The target is translation initiation factor IF-1 from Buchnera aphidicola subsp. Acyrthosiphon pisum, a small protein that helps bacterial ribosomes begin translation.

Target sequence: MSKEENIEMQGVVIDTLPNTMFRVELENKHIVTAHISGKMRKNYIRILTGDKVTVELTPYDLTKGRIIFRSR

The binder is an antibody Fv, numbered sequentially along each chain.

Starting design: VH: EVQLVQSGAEVKKPGSSVKVSCKASGGAILGLAVSWVRQAPGQGLEWMGGIIPFLGKINYAQKFQGRVTITADESTSTAYMELSSLRSEDTAVYYCARVLPNFSTGDKMLLSWGQGTLVTVSS VL: NFMLTQPHSVSESPGKTVTISCTRSSGSIDSNYVYWYQQRPGSAPTTVIYRNDKRMSGVPDRFSGSIDSSSNSASLTISGLKTEDEADYYCQSYDKSADAVVFGGGTKLTVL

Predicted starting complex, target first:
Amino acid sequence: MSKEENIEMQGVVIDTLPNTMFRVELENKHIVTAHISGKMRKNYIRILTGDKVTVELTPYDLTKGRIIFRSR
Amino acid sequence: EVQLVQSGAEVKKPGSSVKVSCKASGGAILGLAVSWVRQAPGQGLEWMGGIIPFLGKINYAQKFQGRVTITADESTSTAYMELSSLRSEDTAVYYCARVLPNFSTGDKMLLSWGQGTLVTVSS
Amino acid sequence: NFMLTQPHSVSESPGKTVTISCTRSSGSIDSNYVYWYQQRPGSAPTTVIYRNDKRMSGVPDRFSGSIDSSSNSASLTISGLKTEDEADYYCQSYDKSADAVVFGGGTKLTVL
Repeated sequence: MSKEENIEMQGVVIDTLPNTMFRVELENKHIVTAHISGKMRKNYIRILTGDKVTVELTPYDLTKGRIIFRSR
Repeated sequence: EVQLVQSGAEVKKPGSSVKVSCKASGGAILGLAVSWVRQAPGQGLEWMGGIIPFLGKINYAQKFQGRVTITADESTSTAYMELSSLRSEDTAVYYCARVLPNFSTGDKMLLSWGQGTLVTVSS
Repeated sequence: NFMLTQPHSVSESPGKTVTISCTRSSGSIDSNYVYWYQQRPGSAPTTVIYRNDKRMSGVPDRFSGSIDSSSNSASLTISGLKTEDEADYYCQSYDKSADAVVFGGGTKLTVL
């Protein structure tokens, strides 16, 4: 699926998980499991608990996503 | 991988209501978008409404507004469609379908379908 | 609100080509994607074409979809027709103003 078919939501990282995965509480108060995008990983972007992030959710399972942007 | 299994056939009297269940297996209902579609005998497909539990979004076809209620229960991974004030014209097979939404365009593809539930409304 | 109009039935011989039309009554066919579903008797529908002209995995390449903006319509074309293609076919699009899924009336394909 192309990027334009995915929803983006704002959230806060509430937990770090193995394999560069994260638990993120989104603006709708749901918690999703998200991995860091390949682009952010390639650029060595470090994600910490408390970071504000943008998560791209997959239309196949909206409880899963990919962190595509970080703001502190 | 996600499968939708619906409740069994029902026979109803006019004026009553019916509640059809649609249980998701191989995935949790919270992460899915679900539509309800019915098909009267020998007739075409008719969209009734849908739900995206993760977003708290529910919408109904105008024809059914006021008679249909669509809900989801996260603890049982089940979506429901309840149709009230039944008439003989409501005799149909009722399907739930997993929807792949396109959030940019609003388009919805019905990716996989439950087996259908026959509801017969006897006059 | 718009409607999608399909012929009630079409028929054609094995090996031939059939085209099923899907005409949008108001607004442009280009406003939203068109999807096509196949329904065999006694079964739930399955997707054959998505986003106008893309085949679902497992769908033979003799199935194709297209859009004709000038006639405000979509088409499902099945070449090399086989008896197993005998089914009902539905087009579907999305009505943004109504926030609603719209199905065409359906076309019964008979393979003679």

The site on the target combines strand residues (Met9, Leu26, His30, Val32 and Leu57) with loop residues (Glu4, Glu5, Ile7, Asn28 and the stretch from Pro59 to Thr63). All structures and binding outcomes here are predicted, not measured. Each variant is made from the best design so far, the incumbent, and compared with it. Mutations are kept only when the variant comes out ahead.

## Heavy-chain Leu100→Phe

Leu100→Phe, in CDR-H3, gives a predicted loss. The leucine rests against target Pro59 and Tyr60, whereas the phenylalanine variant cannot be placed reliably. A rigid aromatic ring may be too bulky for this spot.

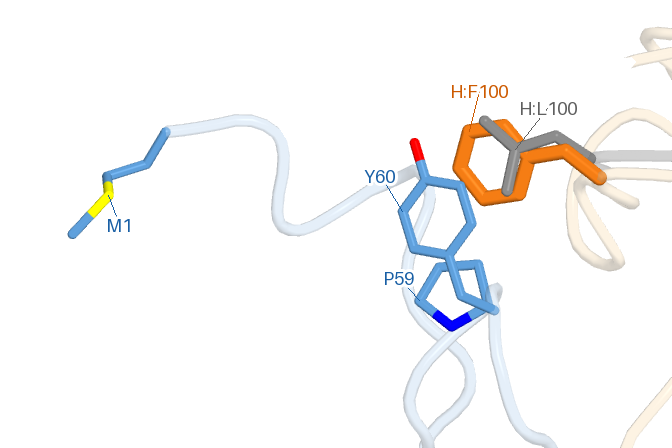
Heavy-chain Leu100→Phe, with the old side chain in gray, the new one in orange, and target Met1, Pro59 and Tyr60 in blue. Each close-up shows one of several predicted models, with close polar atoms joined by dashes; the text follows the consensus of the predictions, so the two can differ.

## Heavy-chain Gly31→Leu

With Gly31→Leu in CDR-H1, the antibody is predicted to bind worse. The glycine makes a backbone-to-backbone hydrogen bond with target Leu62, and the variant's position is uncertain. Such a close approach of two main chains probably leaves little room for a side chain.

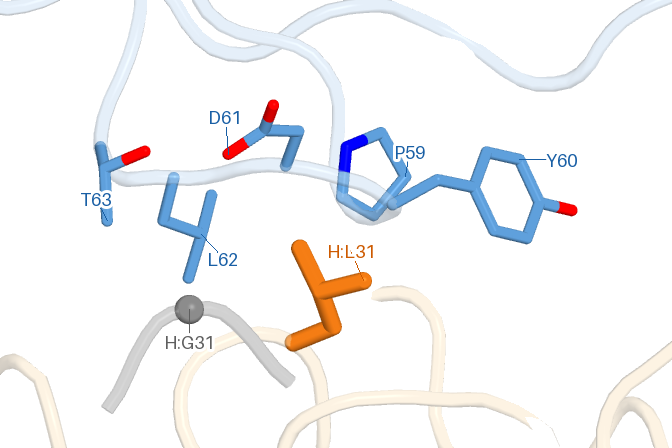
Heavy-chain Gly31→Leu beside the target loop from Pro59 to Thr63.

## Heavy-chain Pro101→Phe

The CDR-H3 mutation Pro101→Phe comes out far behind in the prediction. The proline lies against target Pro59, and no dependable complex emerges without it. Because proline restricts its own backbone, the mutation may cost loop shape as well as a snug contact.

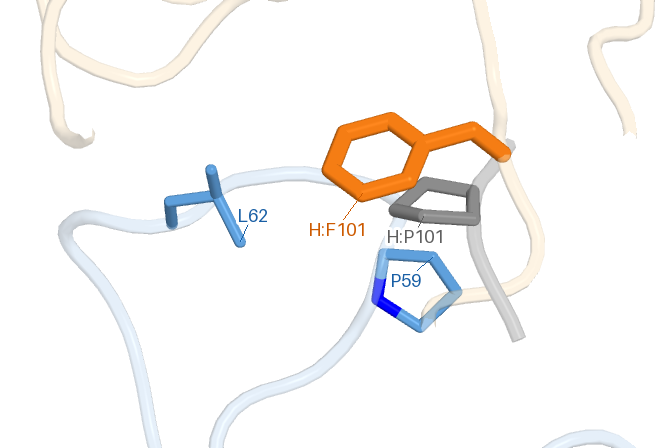
Heavy-chain Pro101→Phe with target Pro59 and Leu62.

## Heavy-chain Arg98→Phe and Leu111→Met

Combining Arg98→Phe and Leu111→Met in CDR-H3 brings a predicted loss. Arg98 donates a hydrogen bond to the backbone of target Tyr60, a residue that Leu111 only grazes. Phenylalanine's side chain cannot supply that bond, a plausible cause, but the new geometry is uncertain and either mutation could contribute.

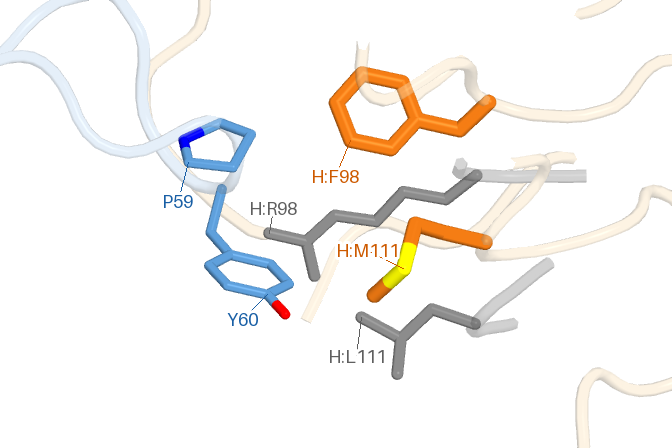
Heavy-chain Arg98→Phe and Leu111→Met near target Pro59 and Tyr60.

## Heavy-chain Phe54→Ser

The CDR-H2 variant Phe54→Ser scores below the incumbent. Phe54 nestles among target Leu26, His30, Val32, Leu57, Leu62 and Thr63, and forms a backbone hydrogen bond to Asn28. The serine variant has no clear placement, and its small polar side chain presumably leaves this largely hydrophobic patch uncovered.

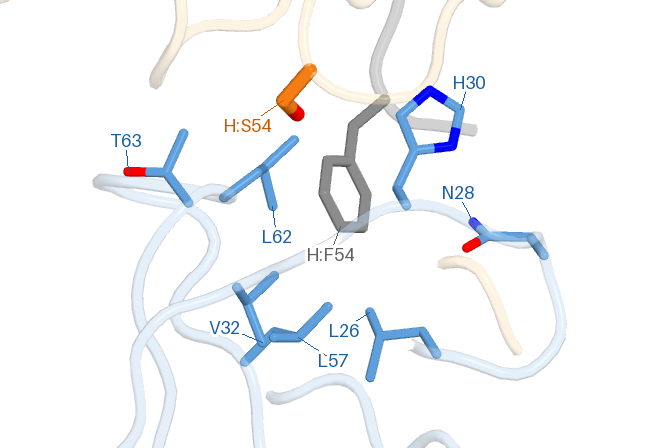
Heavy-chain Phe54→Ser among target Leu26, Asn28, His30, Val32, Leu57, Leu62 and Thr63.

## Heavy-chain Ile52→Asn

A large predicted loss follows Ile52→Asn in CDR-H2. The isoleucine only brushes target Leu62, too little to explain the result, and the variant cannot be positioned with confidence. Ile52 may help support its own loop in a way that polar asparagine cannot.

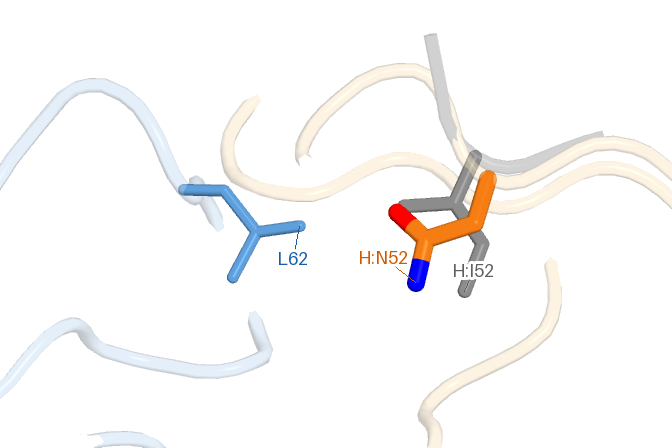
Heavy-chain Ile52→Asn, overlaid on the incumbent's pose, near target Leu62.

## Heavy-chain Leu30→Gln and Arg98→Trp

Together, Leu30→Gln in CDR-H1 and Arg98→Trp in CDR-H3 score far below the incumbent. Leu30 leans on target His30 and Thr63, while Arg98 bonds to the backbone of target Tyr60. The pair may disturb both a nonpolar contact and a hydrogen bond, though there is no trustworthy structure and the two effects cannot be separated.

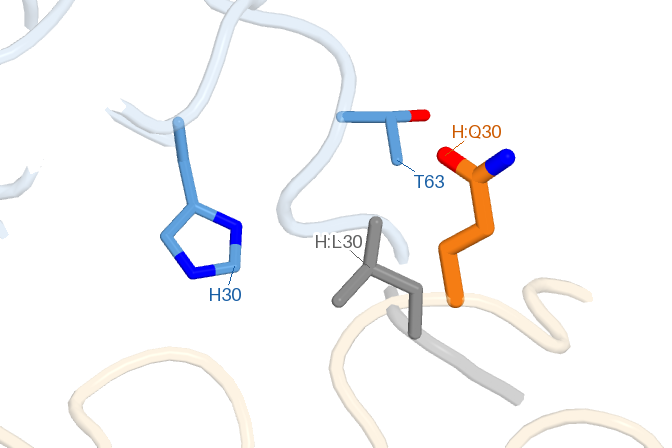
Heavy-chain Leu30→Gln with target His30 and Thr63.

## Light-chain Arg51→Tyr

The variant carrying Arg51→Tyr in CDR-L2 is predicted to bind worse. The arginine forms a salt bridge with target Glu5. Where tyrosine would sit is unresolved, but losing the positive charge beside this acidic segment is a likely cost.

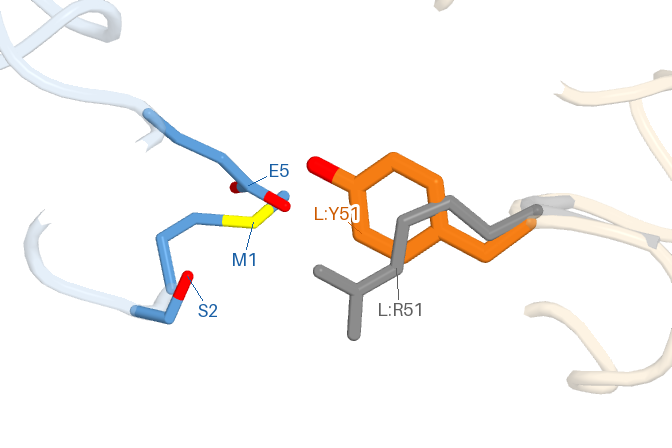
Light-chain Arg51→Tyr, overlaid on the incumbent's pose, with target Met1, Ser2 and Glu5.

## Heavy-chain Phe54→Tyr

Phe54→Tyr falls far behind in the prediction. It adds just a hydroxyl to the ring that meets target Leu26, Val32 and Leu57, yet no convincing complex results. The patch may offer neither space nor a hydrogen-bond partner for a polar tip.

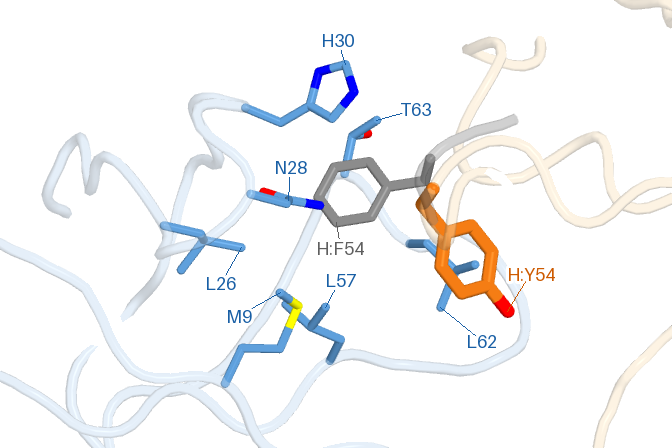
Heavy-chain Phe54→Tyr, overlaid on the incumbent's pose, amid target residues including Met9, Leu26, His30 and Leu57.

## Heavy-chain Ser104→Lys

Ser104→Lys, in CDR-H3, gives a predicted gain, and this variant becomes the incumbent. Serine touches target Glu4 and hydrogen-bonds to its backbone; lysine keeps the contact but gives up the bond. A positive charge near target Glu4 and Glu5 may more than compensate, although no salt bridge appears in the model.

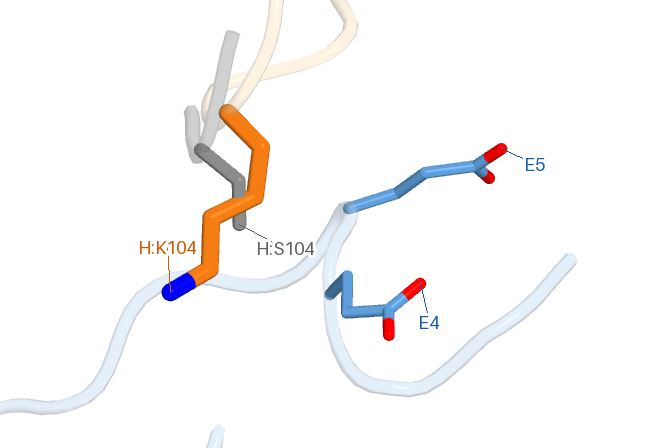
Heavy-chain Ser104→Lys beside target Glu4 and Glu5.

## Heavy-chain Phe54→His and Leu100→Ile

With Phe54→His and Leu100→Ile, the antibody is predicted to bind far worse. In the incumbent, Phe54 covers the hydrophobic patch and Leu100 meets target Met1, Pro59 and Tyr60; the variant's contacts are uncertain. Histidine's polarity could be at fault, but this pair alone cannot show it.

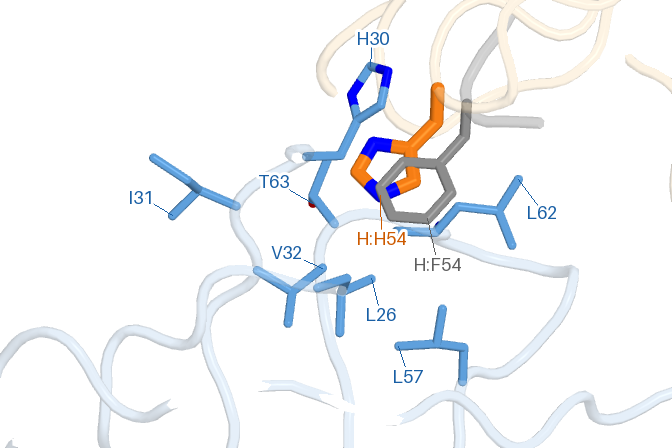
Heavy-chain Phe54→His amid target residues including Leu26, His30, Val32 and Leu62.

## Heavy-chain Leu100→Ile

On its own, Leu100→Ile comes out ahead in the prediction and is carried forward. Isoleucine stays against target Pro59 and Tyr60 while losing Met1. The contacts do not explain the gain, though branching nearer the backbone may steady the loop. The result points to Phe54→His as the liability in the preceding pair.

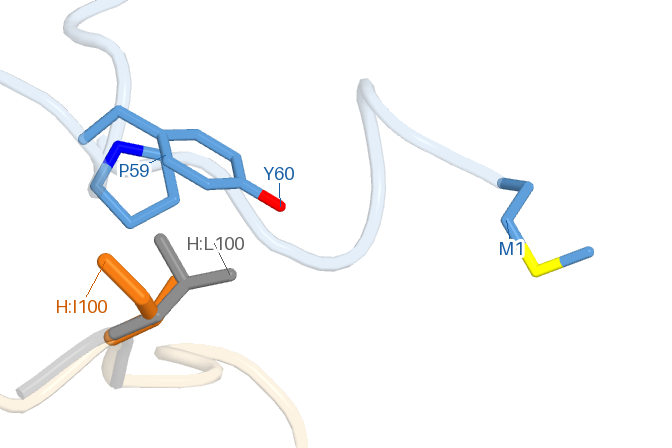
Heavy-chain Leu100→Ile with target Met1, Pro59 and Tyr60.

## Heavy-chain Gly31→Val and Pro101→Met

Pairing Gly31→Val with Pro101→Met produces a large predicted loss. Glycine's backbone bond to target Leu62 and proline's contact with target Pro59 give way to an ill-defined complex. Neither mutation can be singled out, but the outcome agrees with earlier signs that both positions depend on backbone geometry.

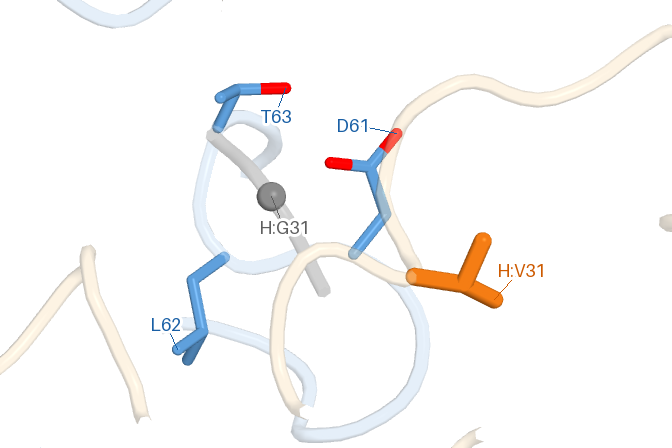
Heavy-chain Gly31→Val, overlaid on the incumbent's pose, beside target Asp61, Leu62 and Thr63.

## Heavy-chain Leu32→Phe and Ile100→Trp

The variant with Leu32→Phe in CDR-H1 and Ile100→Trp in CDR-H3 scores far below the incumbent. Position 32 still skims target Tyr60, and position 100 still meets Pro59 and Tyr60. These unchanged contacts leave the loss unexplained, though larger rings around the same tyrosine may cause crowding.

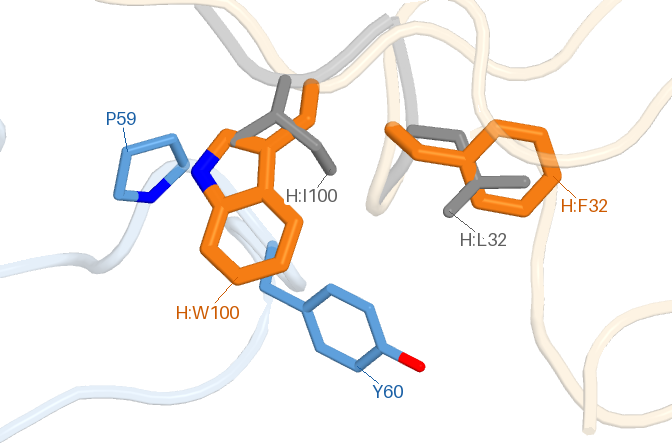
Heavy-chain Leu32→Phe and Ile100→Trp near target Pro59 and Tyr60.

## Heavy-chain Leu32→Val and Arg98→Gln

Leu32→Val plus Arg98→Gln ends up far behind in the prediction. Valine loses leucine's faint contact with target Tyr60, and glutamine only grazes that residue, without arginine's hydrogen bond. Heavy-chain Leu111 now settles against the tyrosine. The missing bond is a plausible cause, although Arg98 is not mutated alone.

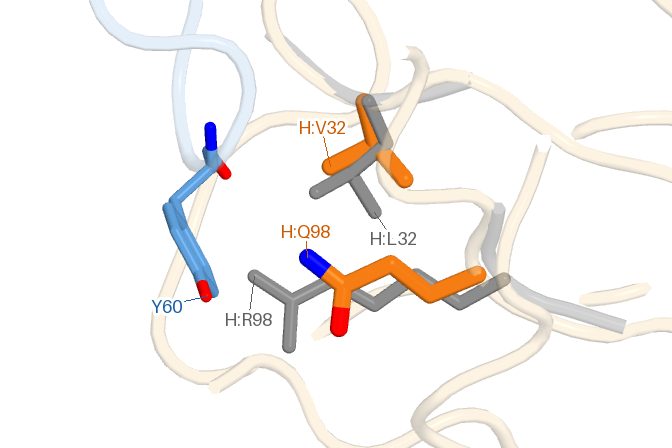
Heavy-chain Leu32→Val and Arg98→Gln around target Tyr60.

## Heavy-chain Ala33→Val and Phe54→Met

With Ala33→Val in CDR-H1 and Phe54→Met in CDR-H2, the antibody is predicted to bind better, and both mutations are kept. Valine lightly touches target Leu62, where alanine has no consistent contact. Methionine retains the backbone bond to target Asn28 and the contacts with His30, Leu62 and Thr63, but not those with Leu26, Val32 and Leu57. Heavy-chain Ile100 and Phe103 also lose their packing against target Pro59.

A shorter list of contacts can thus accompany a predicted gain. Flexible, nonpolar methionine may fit with less strain, or valine may brace its loop; the credit belongs to the pair.

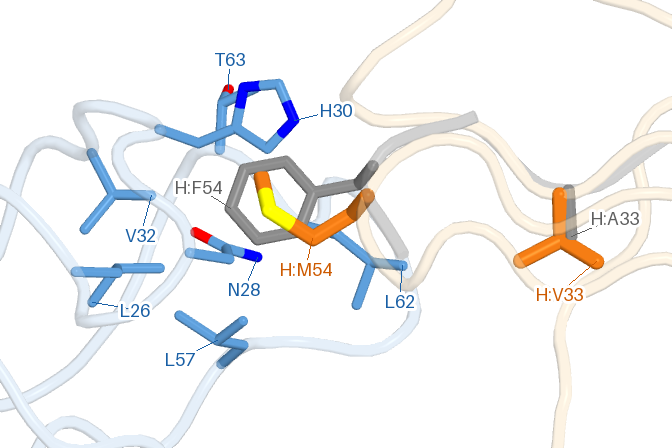
Heavy-chain Ala33→Val and Phe54→Met with target Leu26, Asn28, His30, Val32, Leu57, Leu62 and Thr63.

## Heavy-chain Pro53→Ser

Pro53→Ser, in CDR-H2, scores below the incumbent. Both residues make only glancing contact with target His30, so the contacts offer no explanation. Proline may help hold the neighboring Met54 in place.

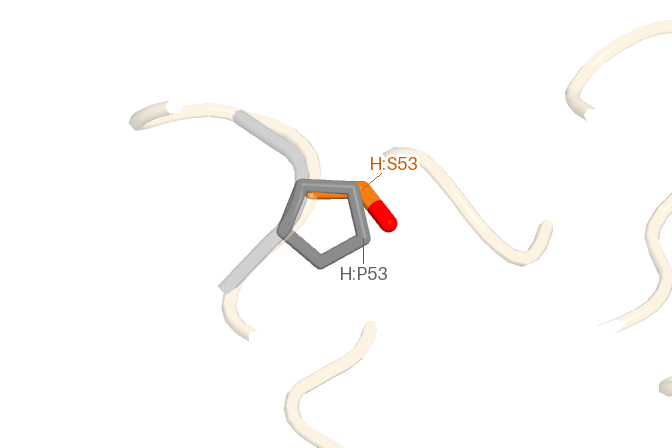
Heavy-chain Pro53→Ser, with no target residue near enough to be drawn.

## Heavy-chain Val33→Glu and Pro53→Gln

A large predicted loss accompanies Val33→Glu with Pro53→Gln. Their respective light contacts with target Leu62 and His30 disappear, the antibody shifts on the target, and heavy-chain Lys104 loses its contact with target Glu5. A charge near a nonpolar surface, a loosened CDR-H2, or both could be responsible.

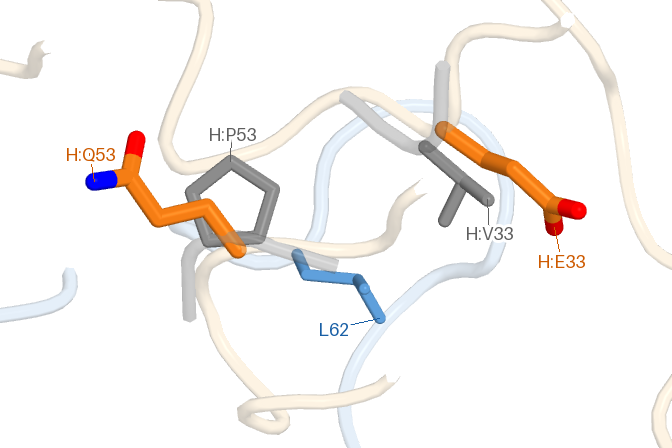
Heavy-chain Val33→Glu and Pro53→Gln near target Leu62.

## The resulting design

The best design carries heavy-chain Ala33→Val, Phe54→Met, Leu100→Ile and Ser104→Lys. It is predicted to bind far better than the starting design, and its interface is modelled with confidence.

Final design: VH: EVQLVQSGAEVKKPGSSVKVSCKASGGAILGLVVSWVRQAPGQGLEWMGGIIPMLGKINYAQKFQGRVTITADESTSTAYMELSSLRSEDTAVYYCARVIPNFKTGDKMLLSWGQGTLVTVSS VL: NFMLTQPHSVSESPGKTVTISCTRSSGSIDSNYVYWYQQRPGSAPTTVIYRNDKRMSGVPDRFSGSIDSSSNSASLTISGLKTEDEADYYCQSYDKSADAVVFGGGTKLTVL

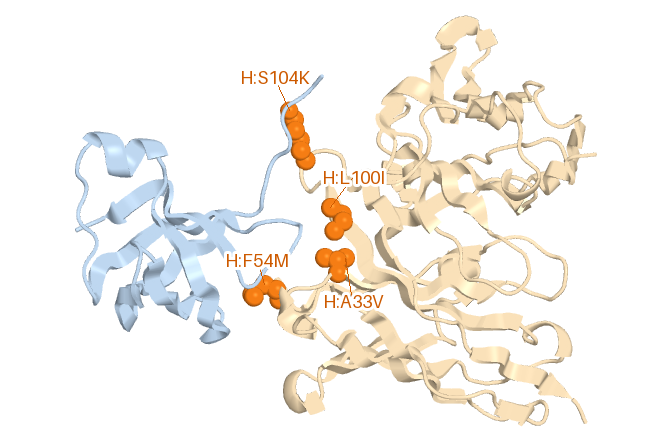
The final complex, with the target in pale blue, the antibody in pale orange, and side chains that differ from the start as orange spheres.

The predictions favor a close-fitting heavy-chain grip on the target loop from Pro59 to Thr63. Heavy-chain Gly31 and Arg98 hydrogen-bond to that loop's backbone at Leu62 and Tyr60. Nonpolar heavy-chain residues surround these bonds: Leu30 on target His30 and Thr63, Ile100 on Tyr60, Pro101 on Pro59, and Phe103 on Ile7 and Leu62. Heavy-chain position 54 does best with a sizeable nonpolar side chain, especially methionine paired with Val33. Near the target's acidic Glu4 and Glu5, the preference is for positive residues, heavy-chain Lys104 and light-chain Arg51.

In the heavy chain, the predictions disfavor polar replacements at 52 and 54, aromatic bulk at 100, a branched side chain at 31, and loss of the prolines at 53 and 101. Every variant lacking Arg98 also falls behind, though always alongside a second mutation. Overall, they favor nonpolar packing without crowding, preserved backbone geometry, and positive charge at the acidic edge of the site.